# A minibinder for a Vibrio DUF1919 domain-containing protein

The surface this binder covers on its target, a DUF1919 domain-containing protein from Vibrio, is built from several helices and their adjoining loops. Aromatic and aliphatic side chains form much of it, with polar and basic residues alongside. All structures and outcomes here are computational predictions, untested by experiment.

Target sequence: MPIIISNNCWGAGIYQNLKMQYITPFVGLYILPDDYVKLVKGFERYINAEIIISKVDDYPIGKLDDITIYFLHYSNAEEAKNKFARRMKRLKKELGKRNLLFKFCDVDFTNEDSFELISSFHHHASVHGSAISFSKSQLDIDNNFRVNGIKTPNGVELFNQRYKYLVFFKFIKSLR

Starting binder sequence: MSEREKEIRAFGREVVRMYFSGELTAEEFAIAYFYIVSALTGYKPDPKYNDEVTLSEAERIAYIKQLAEELAKLLQ

Co-folded model of the target and the binder:
Amino acid sequence: MPIIISNNCWGAGIYQNLKMQYITPFVGLYILPDDYVKLVKGFERYINAEIIISKVDDYPIGKLDDITIYFLHYSNAEEAKNKFARRMKRLKKELGKRNLLFKFCDVDFTNEDSFELISSFHHHASVHGSAISFSKSQLDIDNNFRVNGIKTPNGVELFNQRYKYLVFFKFIKSLR
Amino acid sequence: MSEREKEIRAFGREVVRMYFSGELTAEEFAIAYFYIVSALTGYKPDPKYNDEVTLSEAERIAYIKQLAEELAKLLQ
């Protein structure tokens, strides 16, 4: 399995279904599109940054240097901090032994896809590993997959969407 | 059976064949397997999964092989 770096909840289900440890802290959470592209661009900087987590409203919010991480499925800041730290330690142990897979979906907050932002994601991700993205519109971008019939897909909905077999096999091959 | 279900079952037969021929790794097969199961049954991963309680690599390989054998029987 690659080390998955996701901007939303997508990716956690893959580790769960395989009955394995998460080898990344960057699944089962949420990062806004602009901050996620910062994470991808400065990947080595951000994995070595300290995280500061506090509970502001109904769920913990983390600051990893200048990017914000929303821990939507965590009950308290201590749980989020402990799990992030353990999973970051696993990520650092697995670096150089496993491929990195970056996954981006910019459809959570807009009815229109940002060609520039998705294109920038692929450009920066290619420095570190493999990249996949999902969009509502058909885009002329390699390893970008159109997501039909979803108005505002979240990570769970995106993982559960079944698209054409060809798209799925391209996705499977990106895990190599 | 619906056209969608026929397509999913045809995909499943191809994935099973690719696994037993060595064209797919165990992990690649497992990802495809859960896509198929989700599509046919509405299965969803447990959001409260404890990633400290897991299978070893050898146990996962055996588990995935069992999933492949079961899917092959189901899709005969």
């Amino acid at each position: 399995m690659p080390i998955i770096i996701s901007n939303n909840c997508w990716g956690a289900g893959i580790y769960q279904n395989l009955k394995m440890q998460y080898i990344t802290p960057f699944v089962g959470l949420y990062i806004l599109p602009d901050d996620y592209v910062k994470l991808v661009k400065g990947f080595e900087r951000y994995i070595n940054a300290e995280i500061i987590i506090s509970k502001v409203d109904d769920y913990p919010i983390g600051k990893l240097d200048d990017i914000t991480i929303y821990f939507l499925h965590y009950s308290n800041a201590e749980e989020a901090k402990n799990k992030f730290a353990r999973r970051m330690k696993r990520l650092k142990k697995e670096l150089g032994k496993r491929n990195l897979l970056f996954k981006f979906c910019d459809v959570d907050f807009t009815n229109e896809d940002s060609f520039e932002l998705i294109s920038s994601f692929h450009h920066h991700a290619s420095v570190h590993g493999s990249a996949i993205s999902f969009s509502k519109s058909q885009l002329d971008i390699d390893n970008n997959f159109r997501v039909n019939g979803i108005k505002t897909p979240n990570g769970v909905e995106l993982f559960n969407q079944r698209y054409k077999y060809l798209v799925f096999f391209k996705f499977i091959k990106s895990l190599r | 059976m619906s056209e969608r279900e026929k397509e999913i079952r045809a995909f499943g037969r191809e994935v099973v064949r690719m696994y037993f021929s060595g064209e797919l790794t165990a992990e690649e097969f497992a990802i495809a397997y859960f896509y198929i199961v989700s599509a046919l049954t509405g299965y969803k991963p447990d959001p409260k999964y404890n990633d400290e309680v897991t299978l070893s690599e050898a146990e996962r390989i055996a588990y995935i092989k069992q999933l492949a054998e079961e899917l092959a029987k189901l899709l005969q």

The binder has 76 residues and three helices. Helices 1 and 2 lie against the target's hydrophobic residues, the loop after helix 2 reaches its arginines, and helix 3 rests on target L18, K19 and M20. Each mutant is made from, and compared with, the best design so far, which we call the template. Substitutions are always in the binder.

## 1. Y33→D/F34→Y/Y35→F/I36→V

These are consecutive positions in helix 2. Binder F34 packs against target N17 and binder Y35 against target F168, while Y33 and I36 have no stable partner across the interface.

The mutant is predicted to bind more avidly than the starting design and becomes the template. D33 now hydrogen-bonds to target N17, Y34 spreads over target G13, I14 and N17, and F35 settles among target W10, I14, G155 and F168. V36 remains uninvolved. Target N17 also gains hydrogen bonds with binder A30 and Y63, although it loses one with binder Y43, and the binder's loop loosens its hold on target K19. Shedding the hydroxyl at position 35 plausibly suits such greasy surroundings, but we cannot assign the credit to any one substitution.

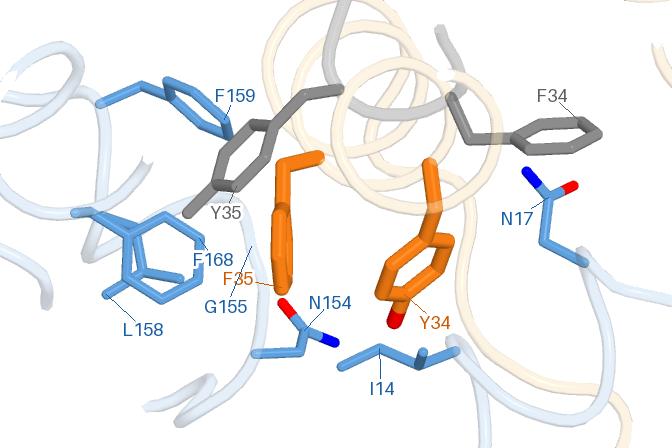
Y35→F and F34→Y near target I14, N17, G155 and F168, with old side chains in gray, new ones in orange and target residues in blue. In every panel, a dashed line is a polar contact in that particular model; the description keeps to bonds found in a majority of the models.

## 2. A39→L

Binder A39, in helix 2, packs against target V156.

Adding A39→L should make binding weaker, so the template stands. The leucine keeps target V156 and also reaches target F159. That looks favorable, and the contacts do not explain the decline; there may simply be too little room for a larger side chain.

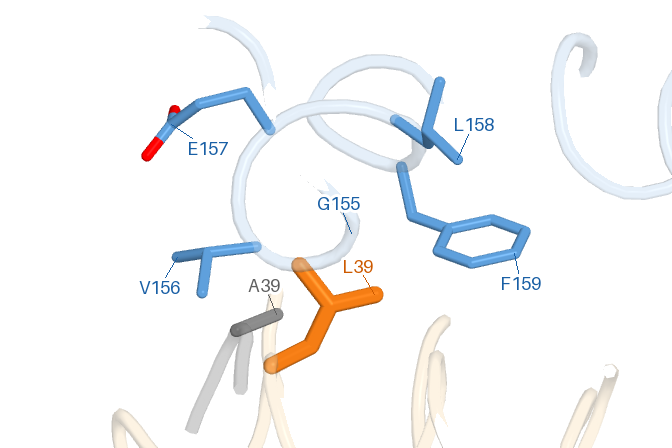
A39→L beside target V156 and F159.

## 3. I8→L/E28→W/Y34→S/S38→Q

Binder I8, in helix 1, grazes target F159. In helix 2, E28 forms a salt bridge with target R176, Y34 covers target G13, I14 and N17, and S38 brushes target N154.

Predicted binding is severely impaired, and the mutant is dropped. The binder shifts on the target: L8 meets target Y163, Q38 meets target F159, and W28 lies across target P2, F169, I172, K173 and R176. The salt bridge is gone, and S34 retains only target N17. The tryptophan's broad contact probably cannot repay the loss of a charge pair and a well-seated ring, though the individual effects are inseparable.

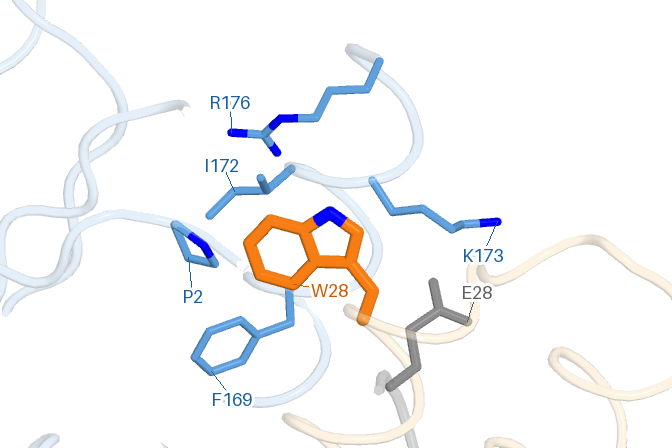
E28→W among target P2, F169, I172, K173 and R176.

## 4. I31→L

Binder I31, in helix 2, packs against target M1 and I14.

As a result of I31→L, predicted affinity falls, and isoleucine stays. Leucine keeps target I14 but trades M1 for target F171, I172 and L175. Meanwhile binder F35 loses target I14, and binder E27 loses target L18. The two side chains are isomers, so shape is the likely issue: moving the branch point seems to unsettle the neighbors.

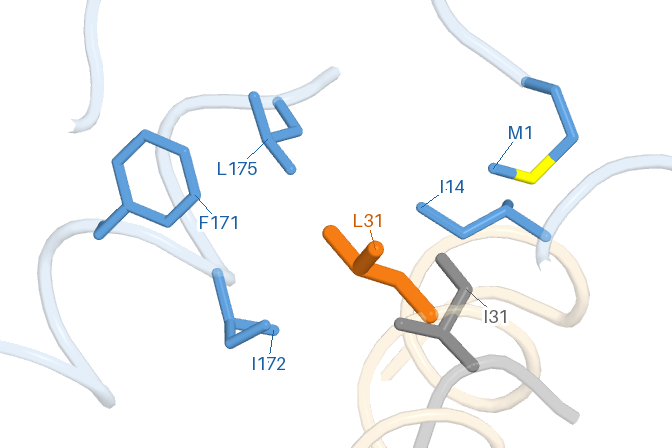
I31→L with target M1, I14, F171, I172 and L175.

## 5. F35→I

Binder F35, in helix 2, sits among target W10, I14, G155 and F168.

The F35→I mutant should bind less avidly than the template and is set aside. Isoleucine holds target G155 and F168 and picks up L158 and F159, but no longer reaches target W10 or I14. Hydrophobicity alone appears insufficient here, since a short, branched side chain cannot span the pocket as a flat ring does.

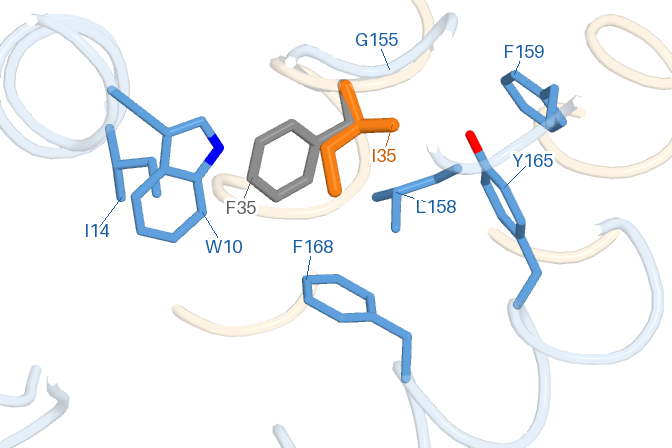
F35→I amid target W10, I14, G155, L158, F159 and F168.

## 6. E27→L

Binder E27, in helix 2, hydrogen-bonds to the backbone of target M1 and packs against target M1 and L18.

Introducing E27→L is expected to weaken binding, so we keep the template. Leucine preserves the packing but cannot make the hydrogen bond, and binder I31 also loses target M1. The likely lesson is that the target's N-terminus wants a polar partner, despite the hydrophobic side chains around it.

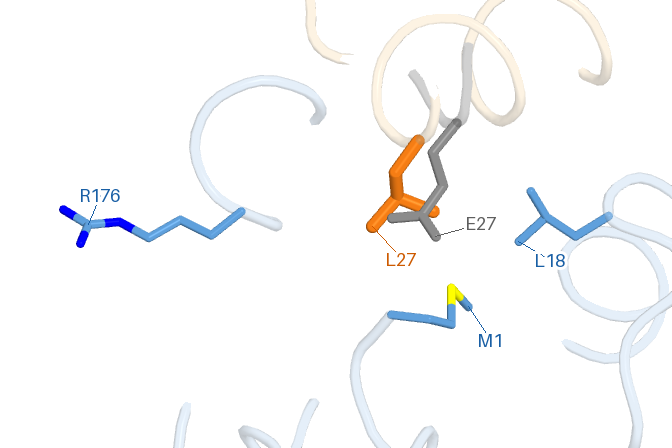
E27→L near target M1, L18 and R176.

## 7. Y43→H

Binder Y43, in the loop after helix 2, makes only glancing contact with target Q16.

Binding under Y43→H is predicted to be essentially preserved, and the template is unchanged. Histidine finds no lasting partner on the target. The tyrosine already lost its hydrogen bond to target N17 in the first mutant, so there is presumably little left to lose.

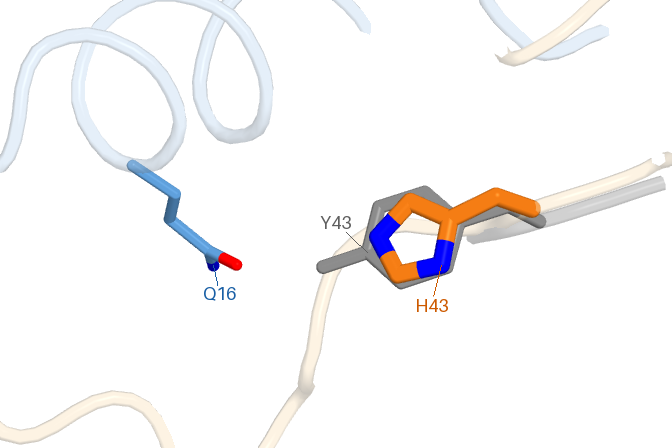
Y43→H near target Q16.

## 8. F11→N/Y34→V/S38→G/P45→F

Binder F11, in helix 1, packs against target F159 and Y165. In helix 2, Y34 covers target G13, I14 and N17 and S38 skims target N154, while the loop residue P45 rests on target G13.

These substitutions cost predicted affinity and are not kept. The binder repositions, with N11 against target F168, V34 and G38 toward target R162, and F45 over target A12, Q16, V156 and F159. Binder M18 loses target F169, and the backbone of binder A30 loses its hydrogen bond to target N17. Removing the rings at 11 and 34 while adding bulk at 45 may force a poorer fit, but no single cause can be isolated.

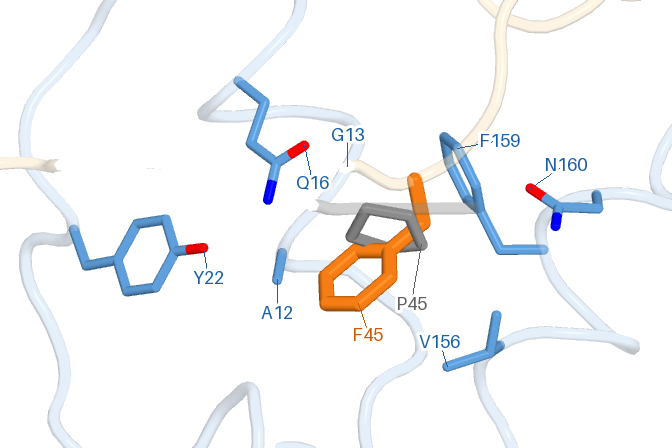
P45→F with target A12, G13, Q16, V156, F159 and N160.

## 9. R4→A

Binder R4, near the start of helix 1, only just reaches target V156.

The R4→A mutant should hold the target less avidly than the template, so arginine remains. Alanine makes similarly faint contact with target V156 and N160, which does little to explain the result. Arginine's reach or charge may matter in ways these contacts miss.

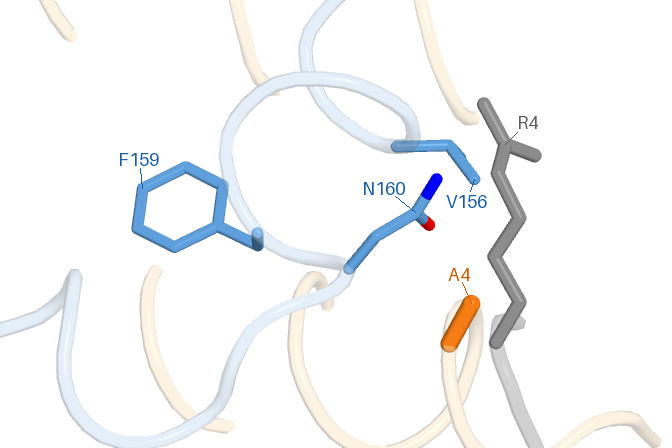
R4→A near target V156, F159 and N160.

## 10. A32→L/Y34→F/F35→G/Q76→E

In helix 2, binder A32 has no regular target contact, Y34 lies on target G13, I14 and N17, and F35 fills the pocket by target W10 and F168. The C-terminal Q76 does not engage the target.

Together these substitutions should make binding weaker, and the mutant is discarded. L32 reaches target F168 and F169, but F34 loses target I14, and G35 merely skirts target G155 and F159. E76 stays uninvolved. Emptying the pocket is the most plausible cause, in keeping with F35→I, and it could mask a benefit elsewhere.

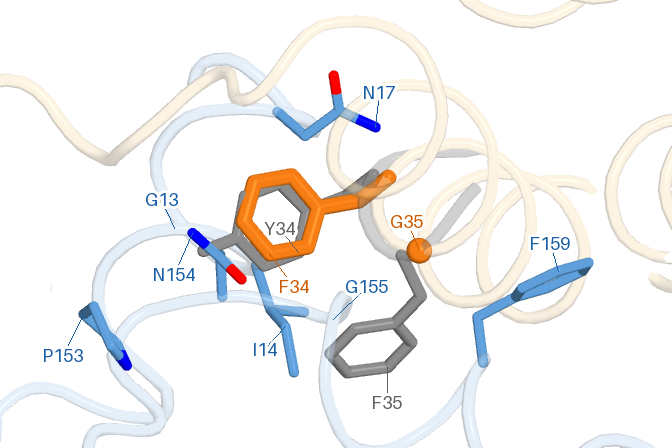
F35→G and Y34→F near target G13, I14, N17, G155 and F159.

## 11. F11→N/E27→I/S38→A/A39→V

Binder F11, in helix 1, lies against target F159 and Y165. Along helix 2, E27 hydrogen-bonds to the backbone of target M1 and packs against M1 and L18, S38 grazes target N154, and A39 touches target V156.

Modelled binding is greatly impaired, and the template stays. N11 keeps target Y165, with a backbone hydrogen bond, but loses target F159. I27 packs against target M1 without the hydrogen bond, and neither A38 nor V39 holds a contact. The changes at 27 and 39 echo the unfavorable single substitutions there, so several penalties probably add up.

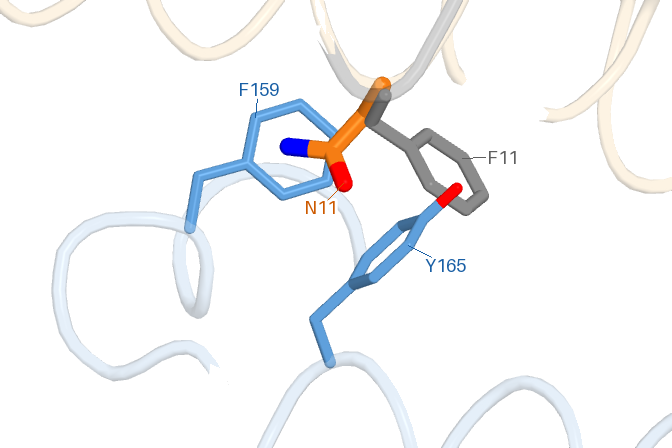
F11→N beside target F159 and Y165.

## 12. A30→G/A32→L/A62→K

Binder A30, in helix 2, hydrogen-bonds through its backbone to target N17 and packs against target L18. Neither A32, in the same helix, nor A62, in helix 3, makes persistent contact.

As a result of these substitutions, predicted affinity rises, and the mutant becomes the template. G30 gives up the packing but keeps the hydrogen bond, which needs no side chain. L32 packs against target F168 and I172, and K62 makes no steady contact. Leucine covering more hydrophobic surface, this time with binder F35 intact, is an attractive explanation, although it is not tested alone.

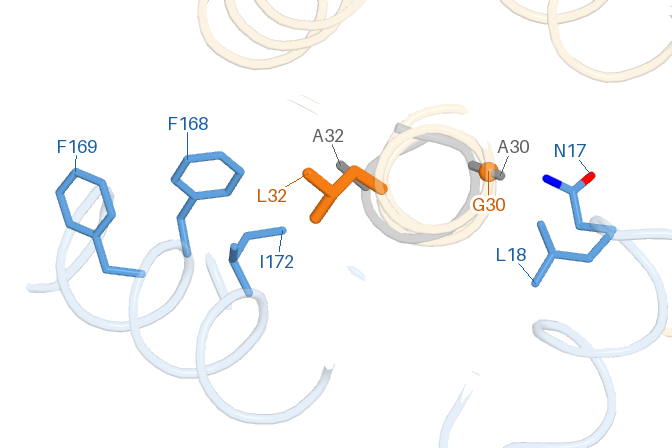
A30→G and A32→L with target N17, L18, F168, F169 and I172.

## 13. E27→D

In this template, binder E27 of helix 2 packs against target M1 and hydrogen-bonds to its backbone.

The E27→D mutant is predicted to bind more avidly than the template and replaces it. Aspartate makes the same contacts, so they do not account for the gain. A shorter side chain may hold the carboxylate in place with less loss of flexibility. This would fit the leucine and isoleucine mutants, which both lack the hydrogen bond.

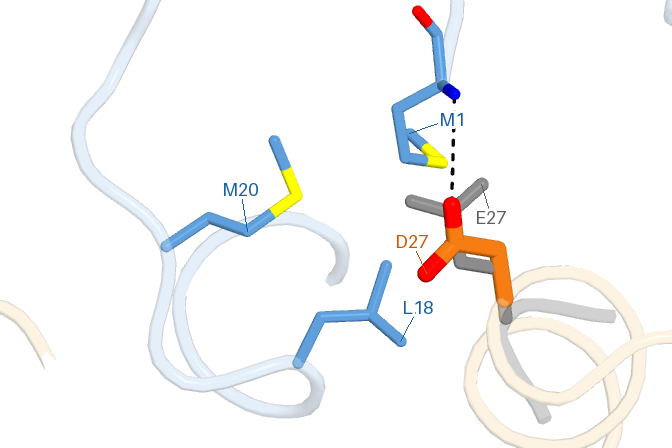
E27→D near target M1, L18 and M20.

## 14. A10→I/E23→W/P45→Q/T54→E

Binder A10, in helix 1, brushes target Y165. The other positions lie in loops: E23 is at the edge of target R176, P45 sits on target G13, and T54 packs against target Q21.

Adding these substitutions should make binding far weaker, and none is retained. The prediction no longer places the binder reliably, so we cannot read new contacts from it. Added bulk at the rim or loss of the proline's rigidity could be responsible, but both are conjecture.

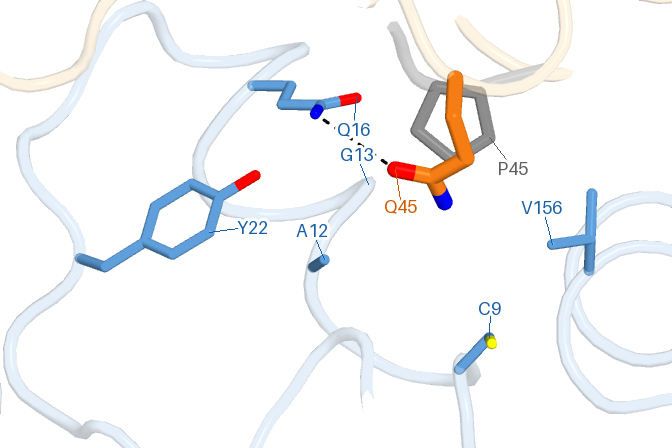
P45→Q with target A12, G13, Q16, Y22 and V156.

## 15. E28→T/F35→M/E52→Q

In helix 2, binder E28 packs against target I172 and pairs with target R176, and F35 contacts target W10, I14, G155, L158, F168 and F171. The loop residue E52 forms salt bridges with target R86 and R90.

Binding under these substitutions is predicted to be impaired, so the template stands. T28 and Q52 still pack against target I172 and R86 respectively, but their salt bridges disappear. M35 touches target G155, F159 and F168 while missing W10, I14, L158 and F171. Both the lost charges and the less fully occupied pocket probably contribute.

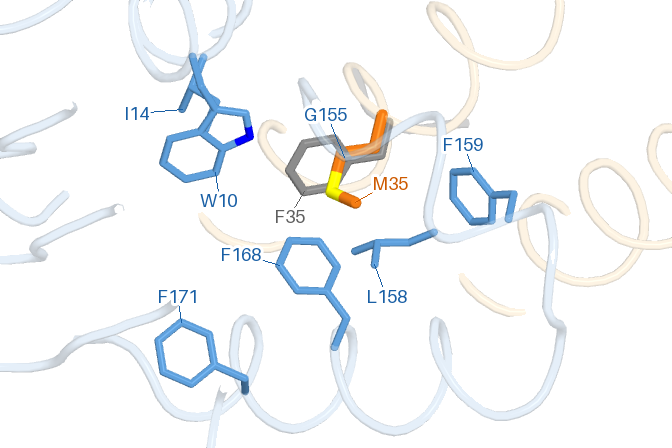
F35→M among target W10, I14, G155, L158, F159, F168 and F171.

## What this target wants

The best design is mutant 13, which carries E27→D/A30→G/A32→L/Y33→D/F34→Y/Y35→F/I36→V/A62→K. It is predicted to bind far better than the starting design, with a confidently modelled interface.

Final binder sequence: MSEREKEIRAFGREVVRMYFSGELTADEFGILDYFVVSALTGYKPDPKYNDEVTLSEAERIKYIKQLAEELAKLLQ

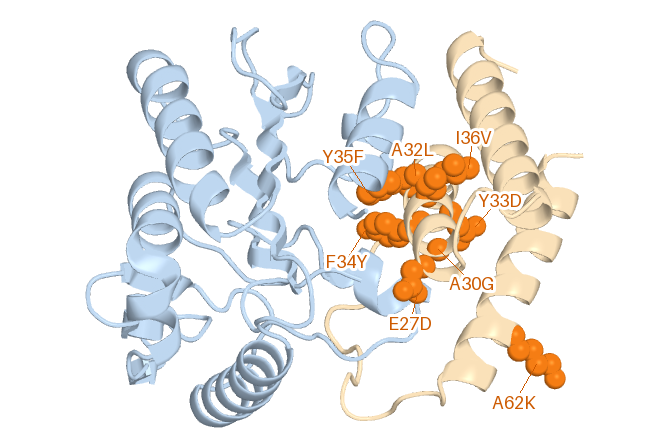
The final complex, with the target in pale blue, the binder in pale orange and side chains that differ from the start as orange spheres.

The predictions favor a closely fitted hydrophobic face on helix 2. Binder position 35 wants phenylalanine in the pocket lined by target W10, I14, F168 and F171. Position 31 prefers isoleucine to leucine, and position 39 does best kept small. Binder L32 against target F168 and I172, Y34 over target G13, I14 and N17, and F11 against target Y165, F168 and F169 complete this face, though their support comes only from combined substitutions.

Around it, the favored design places polar groups: aspartate at binder position 27 for the backbone of target M1, binder D33 and the G30 backbone for target N17, and binder E28 for target R176. Binder D51 and E52 answer target R86, R87 and R90. Arginine is preferred to alanine at binder position 4, whereas position 43 tolerates histidine.

The predictions argue against replacing the interface rings with smaller side chains, neutralizing these acids, or adding bulk merely to touch more of the target. Several mutants reach new target residues and still lose predicted affinity, which suggests that fit matters more than reach.